Replacements in a minibinder against ferrous iron transport protein A

An arginine on a strand of ferrous iron transport protein A marks this binding site, hydrogen-bonding to both loop and strand residues of a 73-residue minibinder. The target comes from unclassified Gammaproteobacteria. Nothing here is measured in a laboratory: every structure and every effect is a computed prediction.

Target sequence: MDQALNLNHPETGFHGLISHIGGGKALQKKLMSLGLRKGQEILVLHQRHGGVVVSSNGSRVALGSSIAANVFLRPTPAQDTDTLT

Starting binder: MPRRSLADILDLFRSFPDYPIEDPEDAVTFLWWFEEVSAALRQRGDGGRLEQVHSWFEQAFERGGYKFIDADD

In silico complex, binder last:
Amino acid sequence: MDQALNLNHPETGFHGLISHIGGGKALQKKLMSLGLRKGQEILVLHQRHGGVVVSSNGSRVALGSSIAANVFLRPTPAQDTDTLT
Amino acid sequence: MPRRSLADILDLFRSFPDYPIEDPEDAVTFLWWFEEVSAALRQRGDGGRLEQVHSWFEQAFERGGYKFIDADD
């Protein structure tokens, strides 16, 4: 069963897509300005006590724990990136 | 039980402009410390120091190639 995860829990190296962002509209707009929006692919570089550093489209973003709790992910499917270019 | 005083953490963070945060493992550790310090400063109502600490972290993260966002943003 696929459950949306927030950024507080994934291990280093987790690769997923942002499924939605919780919280208020101000937070959503701020995260979008940093390149973090629904559908964006991200890679977790490190996490500790709920705070997280991710890579998104070549940029690194450091997210505090309460912010990370509002960023929800879905796992990417098995990687068949060569299926269609 | 680690008992880091606010003053000790502020002394650590004052050196951040000299040592940009580049390693993601260090970045997440300092982010954790930043959150603890920010919470303490918020509880004290010390907005001036909170602004300064936020600026130090933002500069250090930017020098390491990071964008940064915390609970007050």

That arginine is target Arg60. A short binder strand pairs with the target backbone from Arg60 to Gly64, while the binder's second helix lies across target His46, Arg48 and Val53. Each mutant is made from, and compared with, the reference, meaning the best binder so far.

1. Problem: Binder Val28, in the second helix, rests against target His46, Arg48 and Val53. What does Val28→Gly do? Solution: It is predicted to strengthen binding, and this mutant becomes the reference. Gly28 hardly reaches those residues, but binder Ala27 now meets target Val53, binder Phe68 meets target Ala62, and binder Leu31 trades target Gly64 for Val52. Removing the side chain may let the helix settle into a better fit.

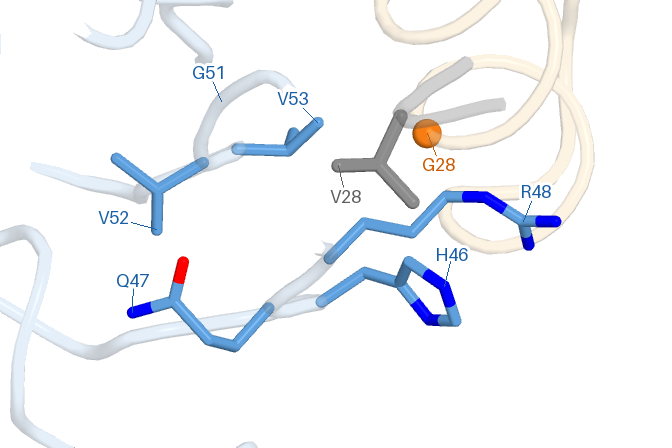
Val28→Gly near target His46, Arg48 and Val53, with the old side chain gray, the new residue orange and the target's residues blue. The close-ups each come from a single predicted structure, whose polar contacts are dashed; the description keeps to bonds found in a majority of the models.

2. Problem: In the binder strand, Lys67 touches target Leu34 and Val61 and pairs with the backbone of target Arg60 and Ala62. How does Lys67→Ser fare? Solution: Predicted binding is about the same, so the reference stays. Serine keeps all these contacts, suggesting that the backbone matters more here than the long, charged side chain.

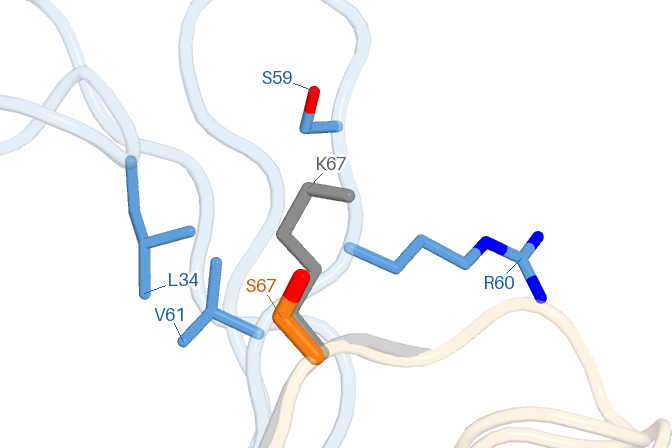
Lys67→Ser with target Leu34, Arg60 and Val61.

3. Problem: Binder Gly28 grazes target His46, Arg48 and Val53; binder Trp32 lies against target Arg48 and His49; and binder Ile69, in the strand, nestles among target Lys30, Leu31, Leu34, Leu63 and Ile67. What follows from Gly28→Pro/Trp32→Tyr/Ile69→Leu? Solution: The result is a large predicted loss, and the binder cannot be placed reliably. Proline may disrupt the second helix, since it lacks a backbone hydrogen-bond donor, but no single replacement can be blamed.

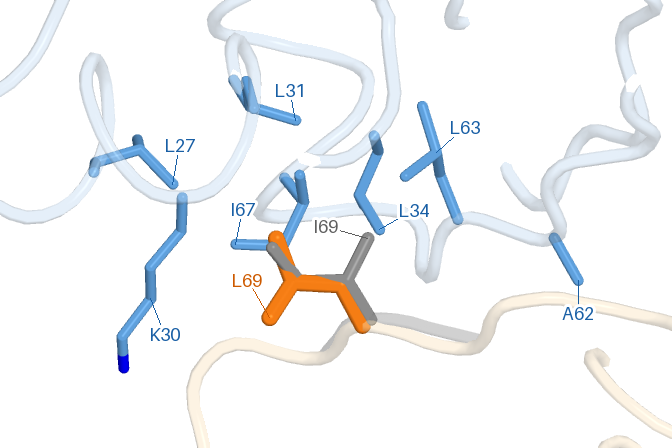
Ile69→Leu with target Lys30, Leu31, Leu34, Leu63 and Ile67.

4. Problem: Binder Ala27, in the second helix, sits against target Val53. What is the effect of Ala27→Lys? Solution: It is predicted to weaken binding greatly. No trustworthy bound arrangement emerges, but a long, charged side chain probably fits poorly where a methyl group meets a nonpolar surface.

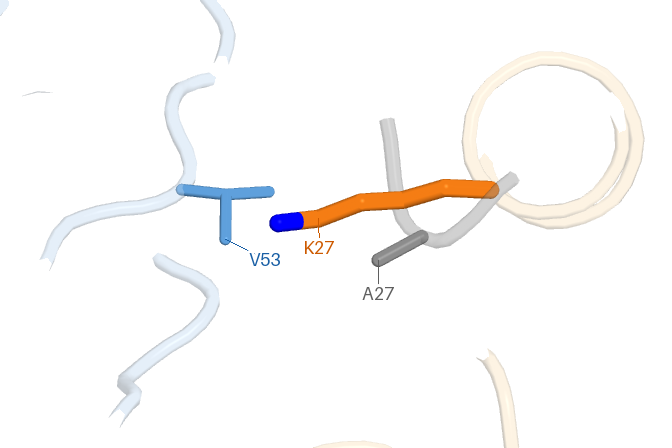
Ala27→Lys beside target Val53, with the mutant laid onto the earlier design's pose.

5. Problem: Binder Ser15, in the first helix, has no lasting contact with the target. What happens with Ser15→Arg? Solution: A predicted gain makes this mutant the new reference. Arg15 has no lasting contact either, so the interface does not explain the result.

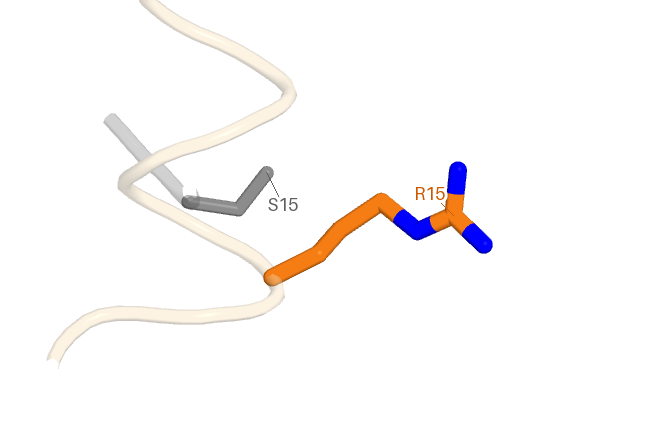
Ser15→Arg, with the old binder laid onto the new pose and no target residue close enough to draw.

6. Problem: Binder Ile69 lies among target Lys30, Leu31, Leu34, Leu63 and Ile67, with backbone hydrogen bonds to target Ala62 and Gly64. What does Ile69→Val bring? Solution: It brings a predicted loss and is set aside. Valine keeps the backbone bonds and most of the packing but, being a carbon shorter, misses target Leu34, which may account for the cost in this reference.

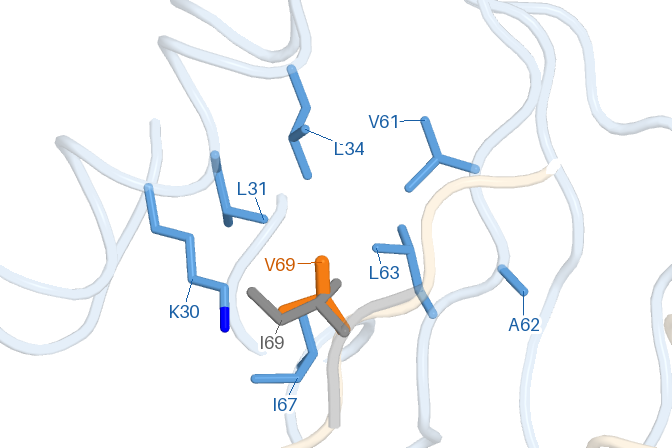
Ile69→Val with target Leu31, Leu34, Leu63 and Ile67.

7. Problem: Binder Glu35, in the second helix, touches target Gly50 and hydrogen-bonds to target Ser65. How does Glu35→Ser compare? Solution: The prediction is essentially unchanged, and the reference keeps Glu35. Serine loses the hydrogen bonds and only brushes target Gly50, so those bonds seem to add little, perhaps because water can substitute for them.

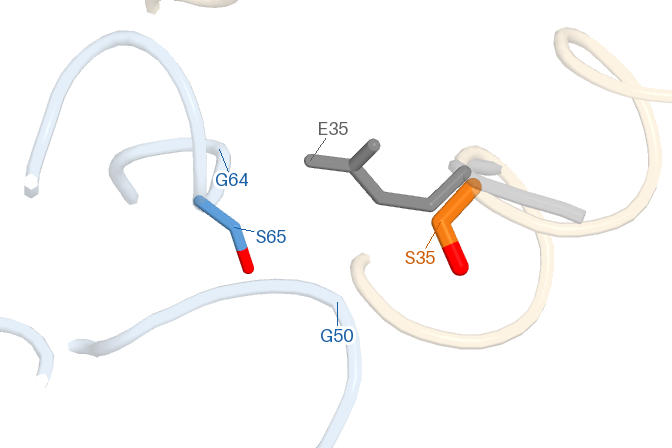
Glu35→Ser with target Gly50, Gly64 and Ser65.

8. Problem: Binder Ala71, in the loop after the strand, only skims target Ser66 and Ile67. What comes of Ala71→Trp? Solution: Binding is predicted to weaken. Trp71 packs against target Leu27 and Ile67, and binder Glu35 gains contact with target Gly64. These added contacts do not explain the loss, but they show that a larger interface need not be a more favorable one.

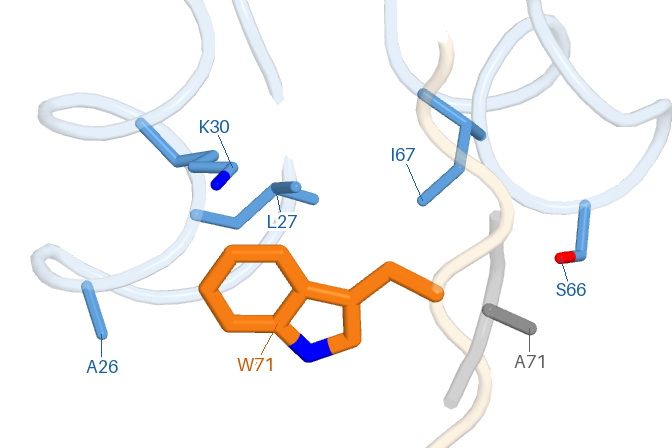
Ala71→Trp with target Leu27, Ser66 and Ile67.

9. Problem: Binder Glu22, in the loop before the second helix, makes glancing contact with target Arg60. What does Glu22→Ala do? Solution: Predicted binding holds level, and the reference stands. Alanine has no steady target contact, which suggests that the glutamate contributes little despite the opposite charge nearby.

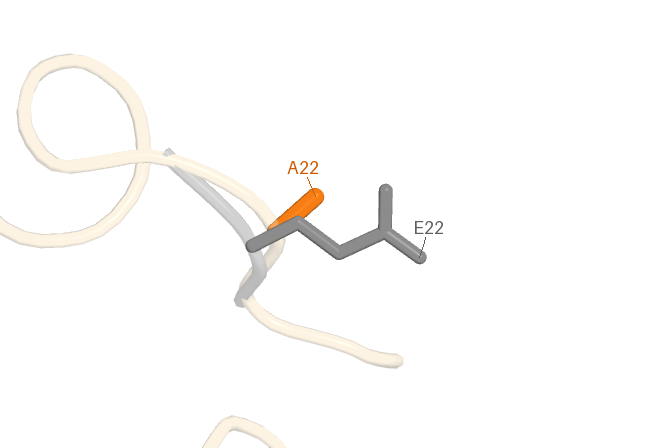
Glu22→Ala, with no target residue near enough to draw.

10. Problem: Binder Trp32 rests on target Arg48 and His49, binder Lys67 on target Leu34, Ser59 and Val61, and binder Phe68 on target Ala62. How does Trp32→Ser/Lys67→Ser/Phe68→Leu fare? Solution: This mutant shows a predicted loss. Ser32 scarcely reaches the target, Ser67 keeps its backbone bonds but packs only against target Leu34, and Leu68 still meets target Ala62. Binder Glu35 also loses a hydrogen bond to target Ser65. The missing tryptophan ring is a plausible cause, though this mutant does not isolate it.

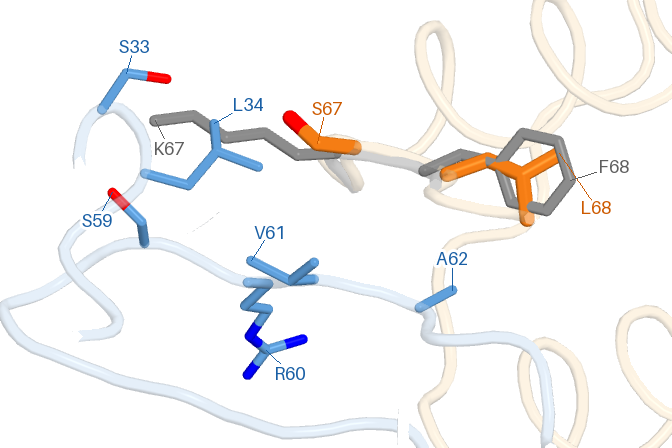
Lys67→Ser/Phe68→Leu with target Leu34, Arg60, Val61 and Ala62.

11. Problem: Binder Glu22 grazes target Arg60, while binder Lys67 and Ile69 pair with the target backbone and both touch target Leu34, among other residues. What follows from Glu22→Arg/Lys67→Ser/Ile69→Val? Solution: Together they are predicted to strengthen binding, and all three enter the reference. Arg22 only grazes target Arg60, Ser67 gives up target Ser59, and Val69 gives up target Leu34, while the backbone pairing persists. The contacts do not explain the gain. Since Ser67 alone is neutral and Val69 alone is unfavorable, Arg22 or the combination may be responsible.

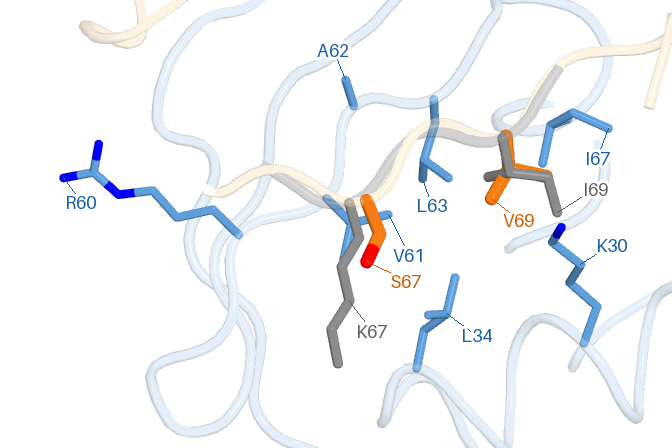
Lys67→Ser/Ile69→Val with target Leu34, Arg60, Ala62 and Leu63.

12. Problem: Along the binder's second helix, Glu25 leans on target His46, Thr29 brushes target Arg48, and Trp32 covers target Arg48, His49 and Gly50. What is the effect of Glu25→Arg/Thr29→Leu/Trp32→Ser? Solution: The predicted loss is large. Arg25 and Leu29 make much the same contacts as before, while Ser32 exchanges broad packing for a hydrogen bond to target Arg48. Lost ring packing and added positive charge near that arginine may both contribute, but their shares cannot be separated.

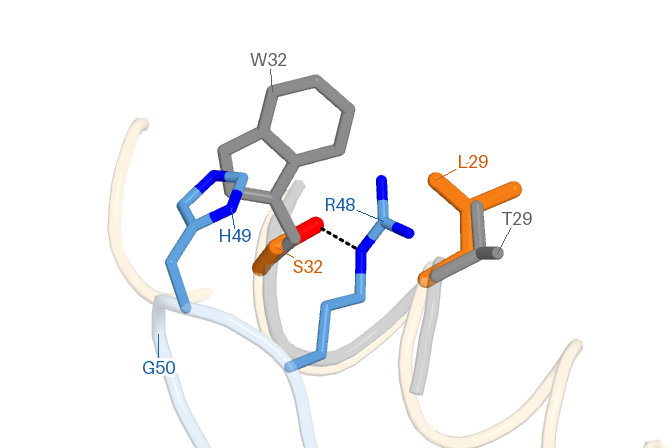
Thr29→Leu/Trp32→Ser with target Arg48, His49 and Gly50.

13. Problem: Binder Phe13 in the first helix, Pro17 in a loop and Ser55 in the third helix all lack steady target contacts. What happens with Phe13→Tyr/Pro17→Ala/Ser55→Arg? Solution: The set is predicted to weaken binding. None of the new residues engages the target, yet binder Thr29 gains a hydrogen bond to target Arg48 and binder Glu35 loses one to target Ser65. An indirect effect through the binder's fold is possible, but the cause is unclear.

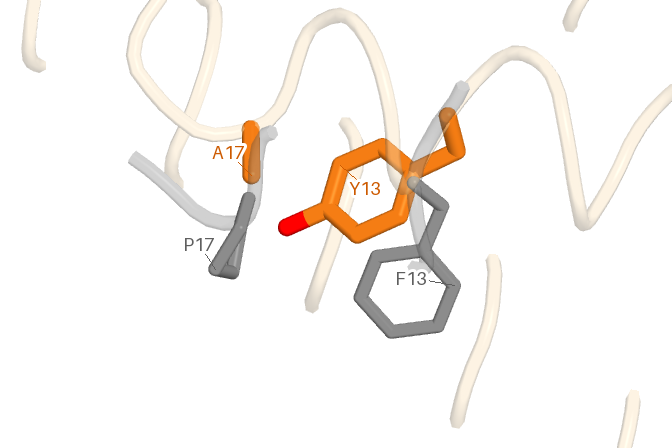
Phe13→Tyr/Pro17→Ala, with no target residue close enough to show.

14. Problem: Binder Pro24, early in the second helix, presses against target Leu45 and Arg60. How does Pro24→Ala compare? Solution: A predicted loss leaves proline in the reference. Alanine keeps target Leu45 but not Arg60, and binder Tyr66 loses its hydrogen bond to that arginine. The proline ring may help hold the arginine where the tyrosine can reach it.

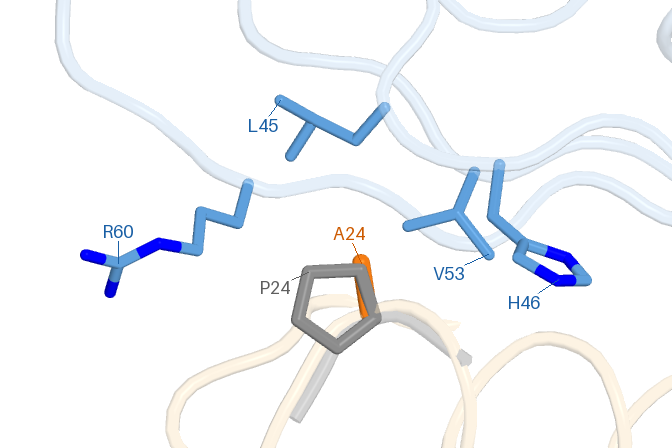
Pro24→Ala with target Leu45, His46, Val53 and Arg60.

15. Problem: Binder Trp32 spreads over target Arg48, His49 and Gly50. What does Trp32→Ser do alone? Solution: It is predicted to weaken binding. Serine hydrogen-bonds to target Arg48 and the His49 backbone, binder Thr29 gains a bond to target Arg48, and binder Glu35 gains one to the backbone of target Gly50. These polar links apparently cannot make up for the broad ring, in keeping with the losses in the other mutants that replace Trp32.

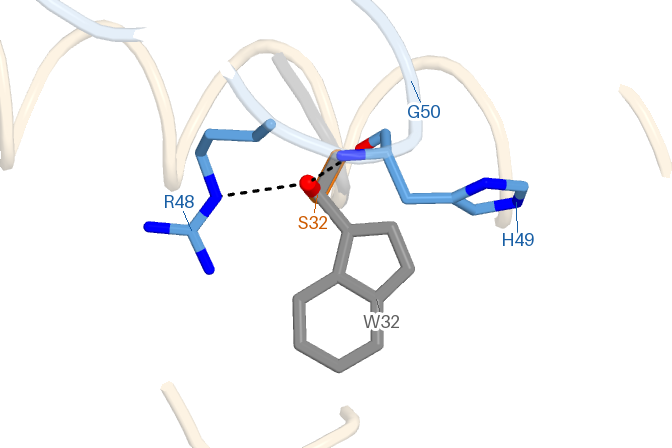
Trp32→Ser with target Arg48, His49 and Gly50.

16. Problem: Binder Arg22 makes only faint contact with target Arg60. What comes of Arg22→Glu, which restores the starting residue? Solution: The reversal gives a predicted loss, so Arg22 stays. This isolates a preference for arginine over glutamate when binder Ser67 and Val69 are present. Glu22 touches target Arg60 just as faintly, so the contacts offer no reason, and simple charge pairing would suggest the opposite result.

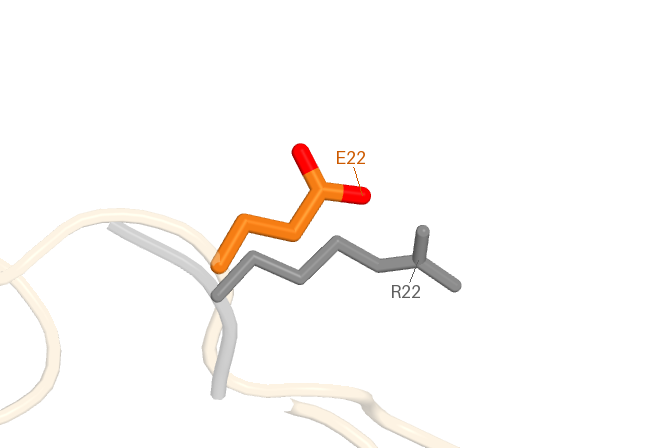
Arg22→Glu, with no target residue near enough to show.

The best design overall is mutant 11, a large predicted gain over the start, with a confidently modelled interface. It carries Ser15→Arg/Glu22→Arg/Val28→Gly/Lys67→Ser/Ile69→Val.

Final binder: MPRRSLADILDLFRRFPDYPIRDPEDAGTFLWWFEEVSAALRQRGDGGRLEQVHSWFEQAFERGGYSFVDADD

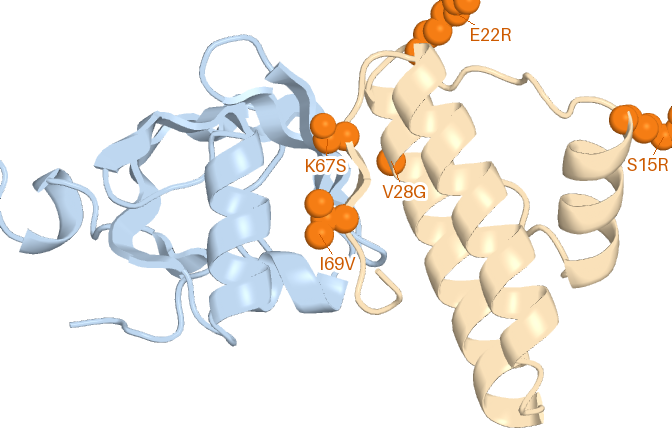
The final complex, with the target pale blue, the binder pale orange and the side chains that differ from the start as orange spheres.

What does this target want from a binder? The predictions favor a short strand whose positions 67 and 69 pair with the backbone of target Arg60, Ala62 and Gly64. Binder position 67 accepts lysine or serine. Position 69 suits a branched nonpolar side chain facing target Leu31, Leu63 and Ile67: isoleucine wins the direct comparison, although the best design carries valine.

On the binder's second helix, they favor Pro24 against target Leu45 and Arg60, small residues at 27 and 28 near target Val53, and Trp32 across target Arg48 to Gly50. Binder Leu31, Phe61 and Tyr66 also line the interface but are untested, while the hydrogen bonds of binder Glu35 appear dispensable. Arginine is favored at binder positions 15 and 22, for reasons the contacts do not reveal.

The predictions argue against lysine at binder position 27, alanine at 24, tryptophan at 71 and trading the Trp32 ring for hydrogen bonds. Proline at 28 is also suspect, though it is tested only alongside other replacements.